The target is Nodulation protein N from Pseudomonadota, possibly a single domain of it.

Target sequence: MAEKVLPAIQGQTSSVNYGLNNLRFLTPVSSGSRVRGYFSLKSIIEKAMNQCRLTLDVSIEIENQAKPALVTEWLILINL

Starting nanobody, numbered sequentially along the chain: QVQLQESGGGLVQAGGSLRLSCAASGRTSSIALSGWFRQAPGKEREFVAAIDWNGRNTNYADSVKGRFTISRDNAKNTVYLQMNSLKPEDTAVYYCAALTMSISTGPKVYWGQGTQVTVSS

Predicted structure:
């Protein structure tokens, strides 16, 4: 499947724009530490001009540590 | 990359039920959120329902709350939409969508090809 030929093939993608809100760095991450992202849906709002705005709560967790490295809200716009 | 395949659409009488399935393949571990959108003839595509990867958080359009239920089976990489108390205004092509996310690559949305749901009065 060549990239320039098949934008409408199964697995189509939409353009997205995103931003962050209330970003807080909570715990320093040492070199070599493993981290994992957790994403939780907070809201979906349909907007004019064929768009959908998603808000997700994001937490970046550090292996073997109770407090996350950071927390934020991830704002994502999806063109429908 | 992620591929999505919808199934379960069809013709049903008003008041009836259908269950849609969306099977995901490819890099499915990168999926953070799955959902359903629909597009009726002559209208813009609209949000229906969404569920996060662990199934704990769901969101529904006001027009379907109480009638539709989204769920997931991560062992099968499949998301379901149970549609009850169907109305003629629910007639549309239903599209499965998946939001993939990683810290390094940022977000992408993948779409299936859609499955037709027709509700007769």

Every structure and outcome here comes from a computed prediction of the interface, and none is a laboratory measurement.

The first design puts methionine in place of Tyr110, in the binder's CDR3, and predicted affinity is essentially unchanged. Both side chains rest against the target's Thr13, so this contact does not seem to need an aromatic ring. The starting sequence remains the current lead.

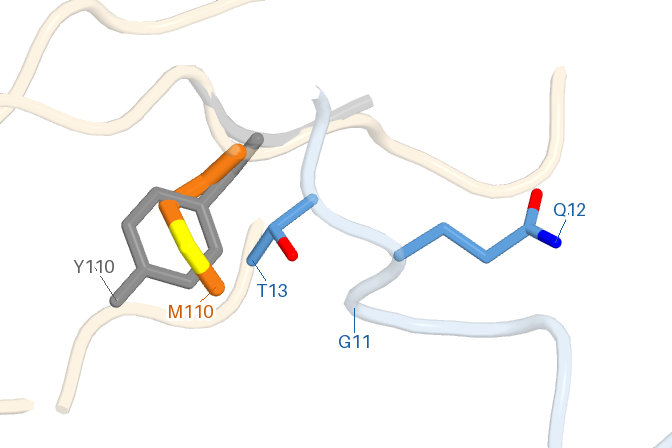
Methionine (orange) in place of Tyr110 (gray), with target residues Gly11, Gln12 and Thr13 in blue. Only one of the repeated predictions is pictured each time, with dashes for its possible hydrogen bonds; the text follows the consensus of the predictions, so the two can differ.

With methionine in place of Asp52, in CDR2, the modelled interface holds level. The aspartate only grazes target residues Phe39, Ser40 and Leu41, whereas methionine lies against all three. Nearby, the binder's Asn57 trades a hydrogen bond to target Ser40 for one to the Leu41 backbone, and binder residues Ala32 and Trp53 lose contacts. Gains and losses may cancel, and the mutation is not kept.

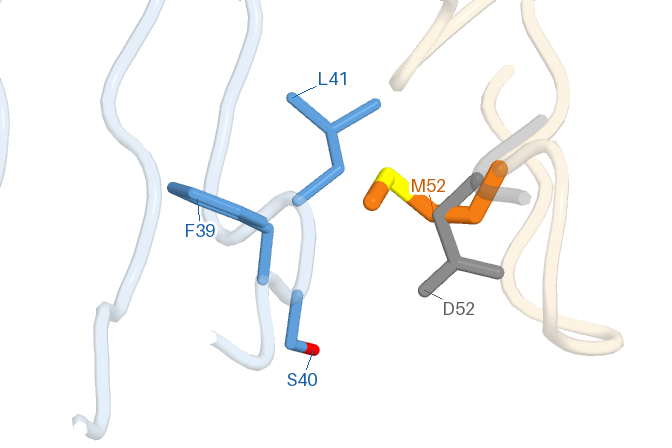
Methionine in place of Asp52, beside target Phe39, Ser40 and Leu41.

Valine in place of Leu33, in CDR1, is expected to enhance affinity. Leucine touches the target's Leu41 and Leu54, while the shorter valine reaches only Leu41. Elsewhere, binder Asn57 gains contact with target Leu41, and binder Val109 with target Val16. A smaller hydrophobic side chain may let the surrounding loops settle closer. This design becomes the current lead.

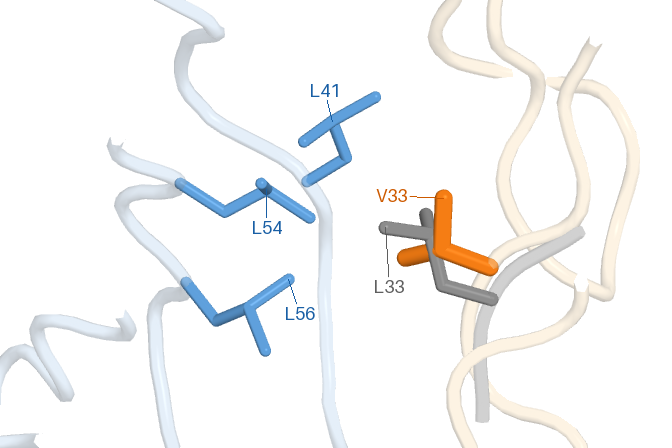
Valine in place of Leu33, near target Leu41, Leu54 and Leu56.

Leucine in place of Ile103, in CDR3, leaves predicted affinity about where it was. Either isomer supplies a nonpolar contact with the target's Ile60, and moving the branch point makes little apparent difference. The current lead stands.

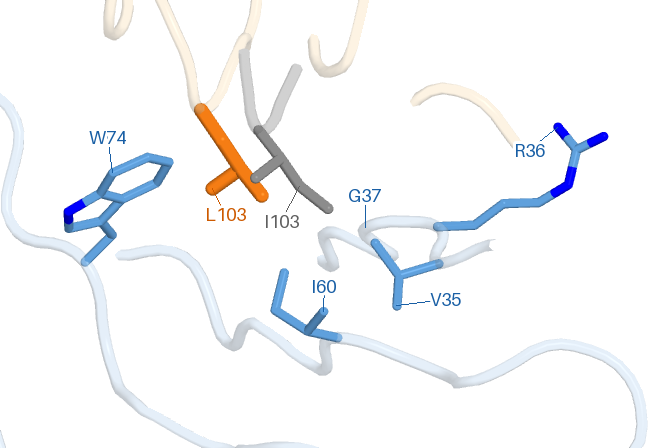
Leucine in place of Ile103, near target Arg36, Gly37 and Ile60.

Also in CDR3, glutamate in place of Gly106 has no clear effect on the modelled interface. Neither residue makes a lasting contact with the target, which may be why a charge is tolerated. Binder Val109 loses its contact with target Val16, and the mutation is set aside.

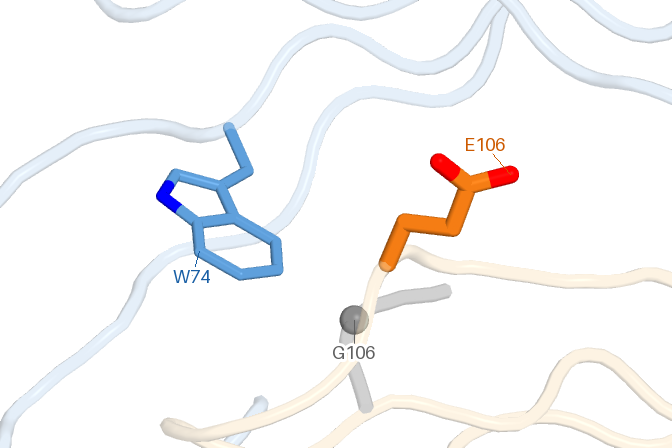
Glutamate in place of Gly106, with target Trp74.

The next design combines arginine in place of Leu99, isoleucine in place of Met101, alanine in place of Ile103 and asparagine in place of Tyr110. Predicted affinity is far lower. In the current lead, these CDR3 residues cover a largely hydrophobic set of target side chains: Leu99 meets Ile76, Met101 meets Phe39, Trp74 and Ile76, Ile103 meets Ile60, and Tyr110 meets Thr13. The variant cannot be placed reliably on the target. Adding charge and removing nonpolar surface are plausible causes, but no single mutation can be blamed, and all are dropped.

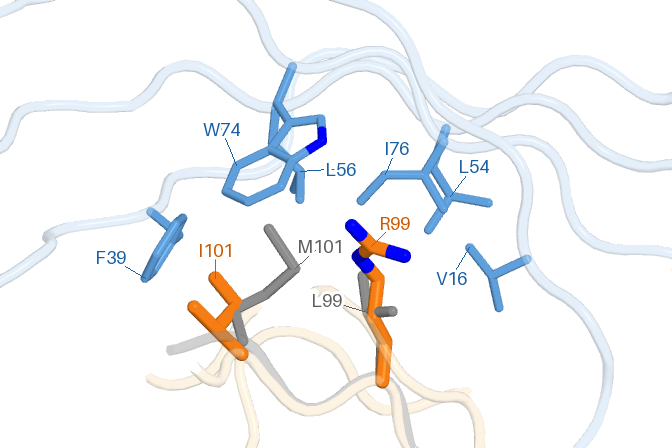
Arginine in place of Leu99 and isoleucine in place of Met101, laid onto the earlier design's pose near target Phe39, Trp74 and Ile76.

When isoleucine is used in place of Leu99, predicted affinity hardly moves. The side chain leaves the target's Ile76 for its Leu54 and Ile78, exchanging one aliphatic contact for others of the same kind. The current lead keeps its leucine.

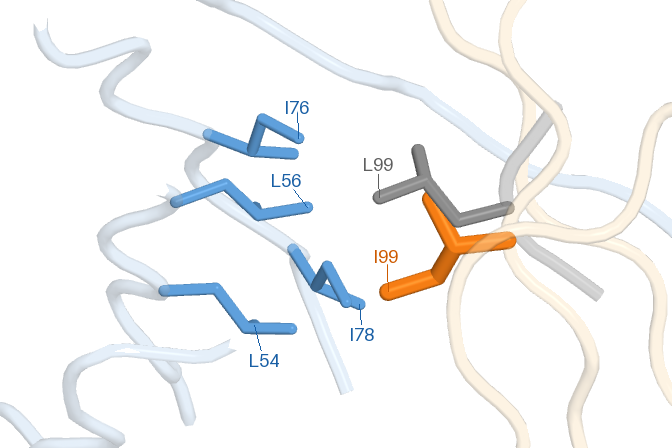
Isoleucine in place of Leu99, among target Leu54, Leu56, Ile76 and Ile78.

With tryptophan in place of Asp52, the modelled interface deteriorates sharply. The aspartate sits at the edge of contact with target Ser40 and Leu41, and the variant has no dependable binding position. Since flexible methionine was tolerated here in the starting sequence, the rigid indole may be too bulky. Aspartate stays.

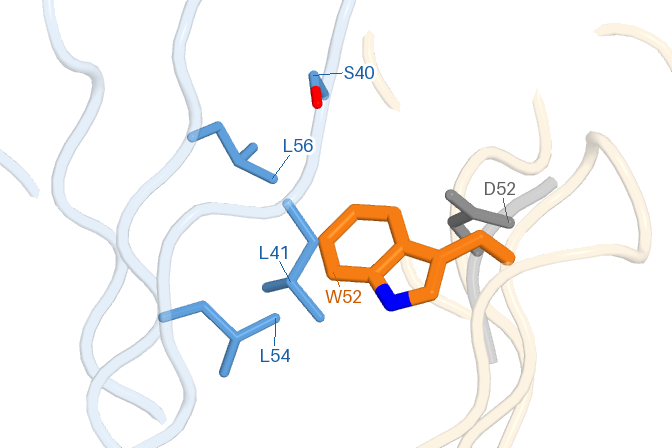
Tryptophan in place of Asp52, near target Ser40 and Leu41.

Leucine in place of Gly55, in CDR2, gives higher predicted affinity. Glycine has no stable contact, but leucine lies against the target's Ser40. The binder's Asp52 also closes on Ser40, and both Asp52 and Asn57 now form hydrogen bonds to the backbone of target Leu41. Binder Trp53 gives up a hydrogen bond to the target's Phe39 backbone, and Asn57 loses some packing. The loop appears to seat better along this strand, and the design becomes the current lead.

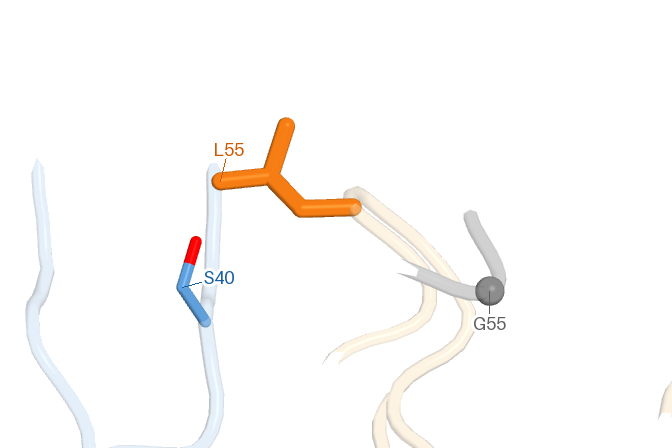
Leucine in place of Gly55 beside target Ser40, with the old binder laid onto the new pose.

Isoleucine in place of Asn54, the neighbouring CDR2 residue, is expected to reduce affinity. Asparagine forms a hydrogen bond with the target's Ser40. Isoleucine has no polar group to replace it and only brushes target Tyr38 and Phe39, while binder Ala32 loses contact with Phe39. The lost bond probably matters, and asparagine is retained.

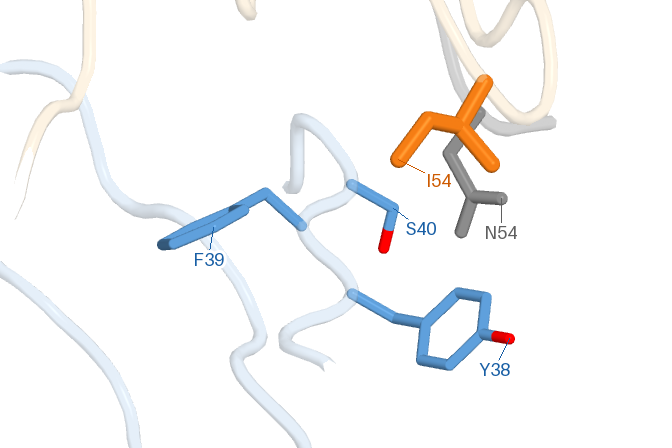
Isoleucine in place of Asn54, near target Tyr38, Phe39 and Ser40.

Predicted affinity is much lower with aspartate in place of Val33. Valine rests against the target's Leu41, whereas the variant yields no trustworthy arrangement of the complex. Burying a carboxylate beside leucine is likely to be costly, so being small is apparently not enough at this position. Valine stays.

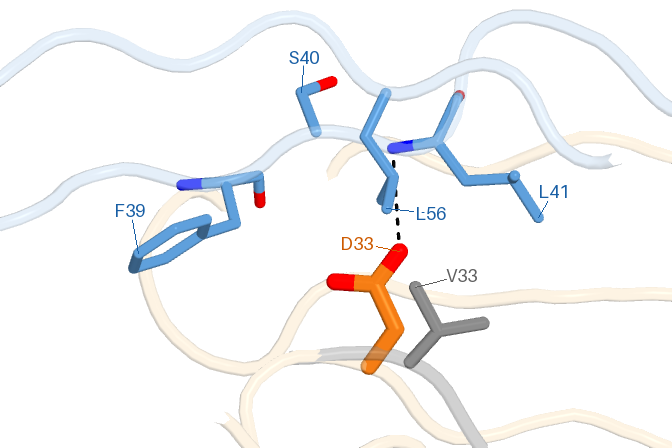
Aspartate in place of Val33, near target Phe39, Leu41 and Leu56.

Isoleucine in place of Asp52 makes the modelled interface deteriorate severely. In the current lead, aspartate contacts target Ser40 and Leu41 and forms a hydrogen bond to the Leu41 backbone. The variant's position on the target is uncertain. Isoleucine's side chain cannot make that bond, and its branched shape may fit poorly where methionine once did no harm. The mutation is discarded.

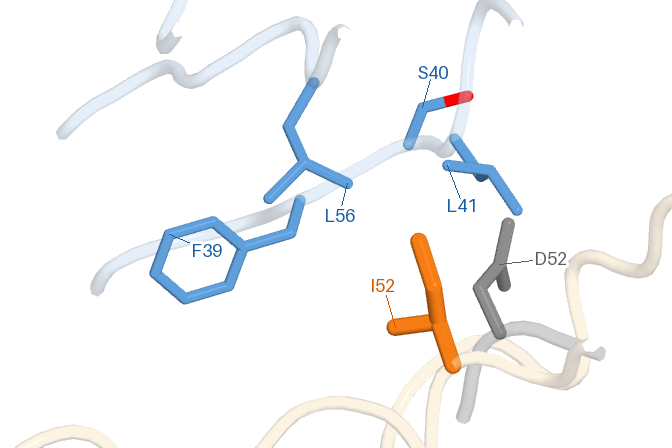
Isoleucine in place of Asp52, near target Phe39, Ser40 and Leu41.

With phenylalanine in place of Val109, in CDR3, the modelled interface improves. Valine touches the target's Ile78 and pairs backbone to backbone with its Ser14. Phenylalanine keeps the Ile78 contact and lies against Ser14, although the backbone bond is lost, as is a hydrogen bond from binder Trp111 to Ser14. The ring's broader surface may outweigh both losses. This design is now the current lead.

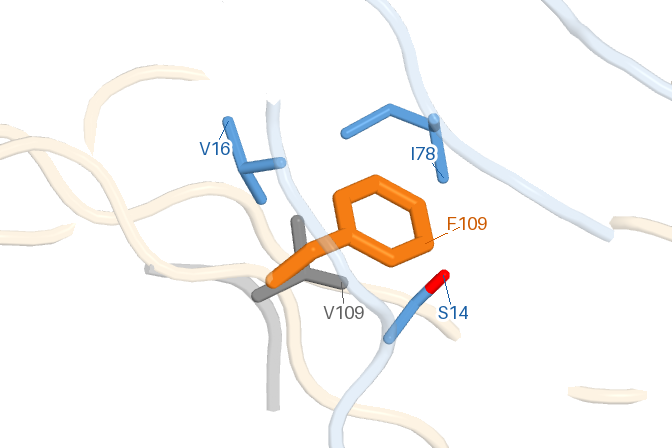
Phenylalanine in place of Val109, near target Ser14, Val16 and Ile78.

Asparagine in place of Asp52 is expected to reduce affinity greatly. The amide keeps the contacts with target Ser40 and Leu41, including the backbone hydrogen bond, so its own contacts do not explain the result. The losses lie nearby: binder Asn54 and Leu55 both part from target Ser40, and binder Asn59 from target Leu41. Aspartate may help hold CDR2 in shape, and it is kept.

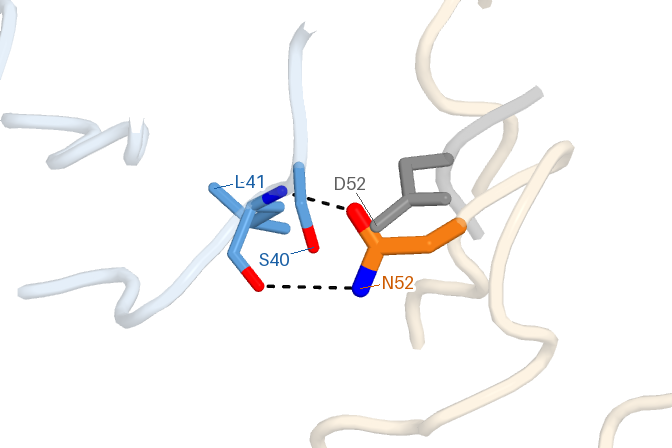
Asparagine in place of Asp52, beside target Ser40 and Leu41.

Another design brings together tryptophan in place of Val33, tyrosine in place of Ala50, valine in place of Asn57 and methionine in place of Asn59. Its predicted affinity is far lower. In the current lead, all these CDR1 and CDR2 residues gather around the target's Leu41: Val33 and Asn59 touch it, Ala50 grazes it and Asn57 bonds to its backbone. No convincing complex emerges for the variant. Crowding by the aromatic rings and loss of the hydrogen bond could both contribute, but the effects cannot be separated. None of the mutations is kept.

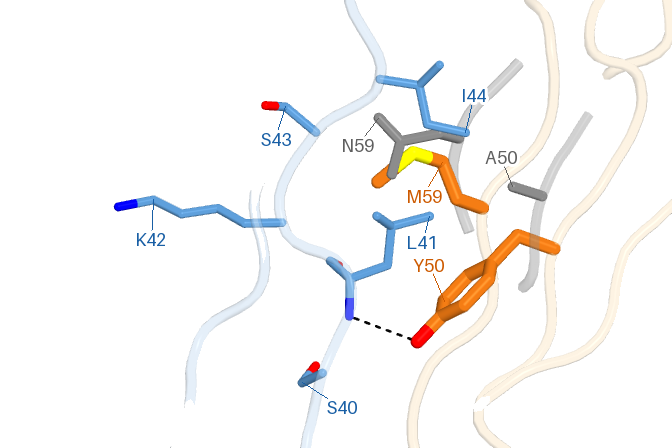
Methionine in place of Asn59 and tyrosine in place of Ala50, along target residues Ser40 to Ile44.

Serine in place of Thr105, in CDR3, makes no appreciable difference to predicted affinity. Neither residue engages the target consistently, so removing a methyl group probably costs little. The current lead is unchanged.

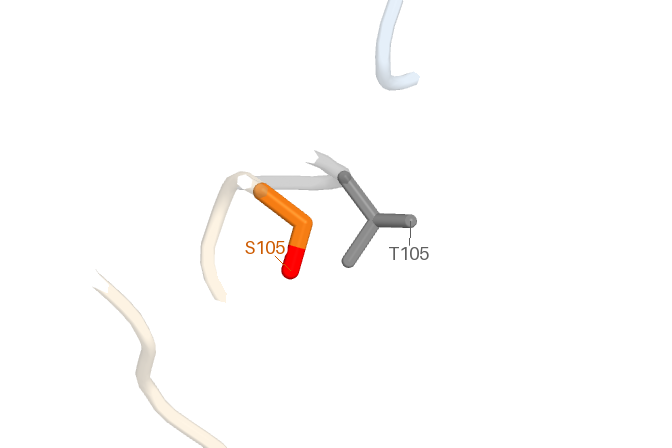
Serine in place of Thr105, with no target residue close enough to be drawn.

A design with glycine in place of Arg56, leucine in place of Ile103, serine in place of Thr105 and glutamate in place of Gly106 has higher predicted affinity. Ile103 has no lasting contact in the current lead, but leucine reaches target Arg36, Gly37 and Ile60. The other mutated positions stay clear of the target before and after. Binder Trp111 regains its hydrogen bond to target Ser14, while binder Pro107 loses contact with target Val16. Each CDR3 mutation was neutral alone, and the CDR2 glycine was never tried separately, so the credit belongs to the combination. It becomes the current lead.

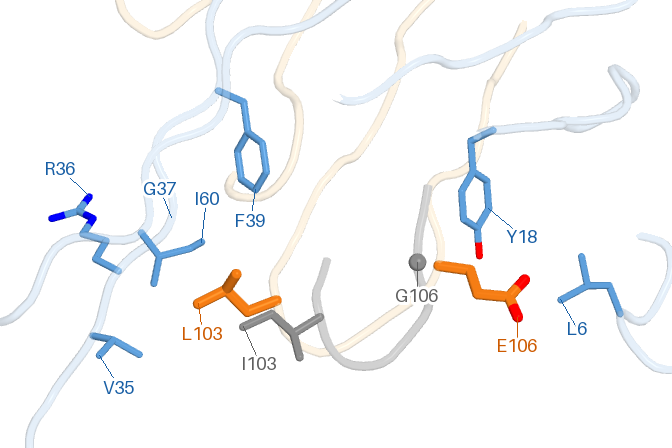
Leucine in place of Ile103 and glutamate in place of Gly106, with target Tyr18, Arg36, Gly37 and Ile60.

With glutamate in place of Asp52, the modelled interface deteriorates markedly. Glutamate keeps aspartate's contacts with target Ser40 and Leu41 and adds a hydrogen bond to Ser40. However, binder Asn54 and Leu55 lose their hold on Ser40, and binder Asn57 loses its bond to the Leu41 backbone. New contacts from binder Met101 and Trp111 evidently do not compensate. The longer side chain may displace its neighbours, so matching the charge seems insufficient. Aspartate stays.

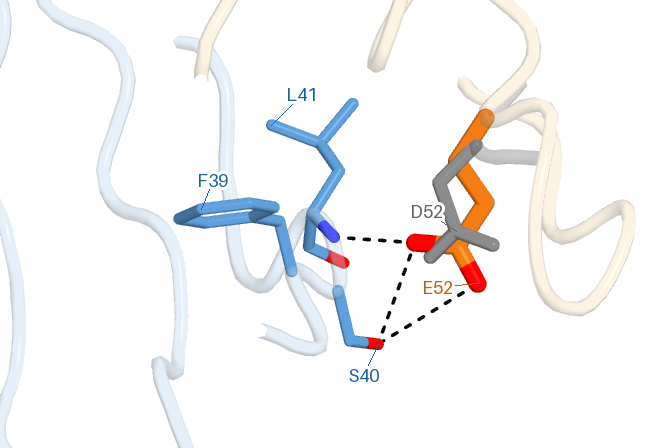
Glutamate in place of Asp52, beside target Phe39, Ser40 and Leu41.

The best design overall carries Val33, Leu55, Gly56, Leu103, Ser105, Glu106 and Phe109. Its predicted affinity is far higher than that of the starting nanobody, although confidence in the modelled interface is only moderate.

Final sequence: QVQLQESGGGLVQAGGSLRLSCAASGRTSSIAVSGWFRQAPGKEREFVAAIDWNLGNTNYADSVKGRFTISRDNAKNTVYLQMNSLKPEDTAVYYCAALTMSLSSEPKFYWGQGTQVTVSS

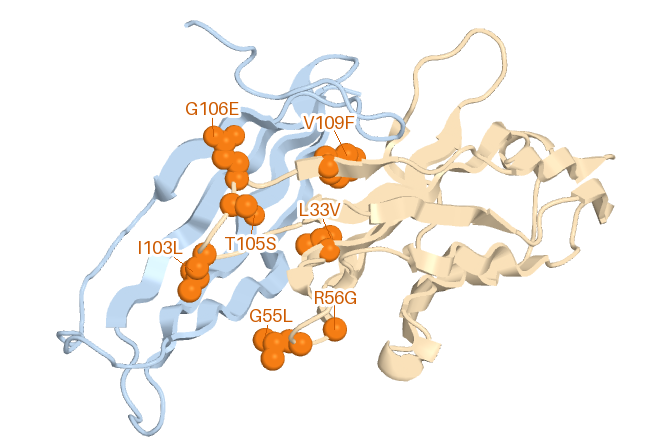
The final complex, with the target in pale blue, the binder in pale orange and side chains that differ from the start as orange spheres.

The predictions favor a binder that covers this target's hydrophobic strands with nonpolar CDR3 side chains. Binder Leu99 meets target Leu56 and Ile76, Met101 meets Phe39 and Trp74, Leu103 meets Ile60, and Pro107 meets Tyr18 and Trp74. An aromatic ring is preferred to valine at binder position 109, against target Ser14 and Ile78. The framework extends the interface, with binder Phe47 against target Ile44 and Glu46, and binder Trp111 bonding to target Gly11 and Ser14.

Around the target's Ser40 and Leu41, the predictions favor a more exact fit: a small hydrophobic residue at binder position 33, leucine at 55, and hydrogen bonds from Asp52, Asn54 and Asn57. They argue against aspartate at 33, isoleucine at 54, and combined changes that crowd target Leu41 or make the CDR3 contact surface more polar. Once CDR2 is seated on this strand, even close relatives of Asp52 are best avoided, whereas binder positions 105, 106 and 110 appear more tolerant.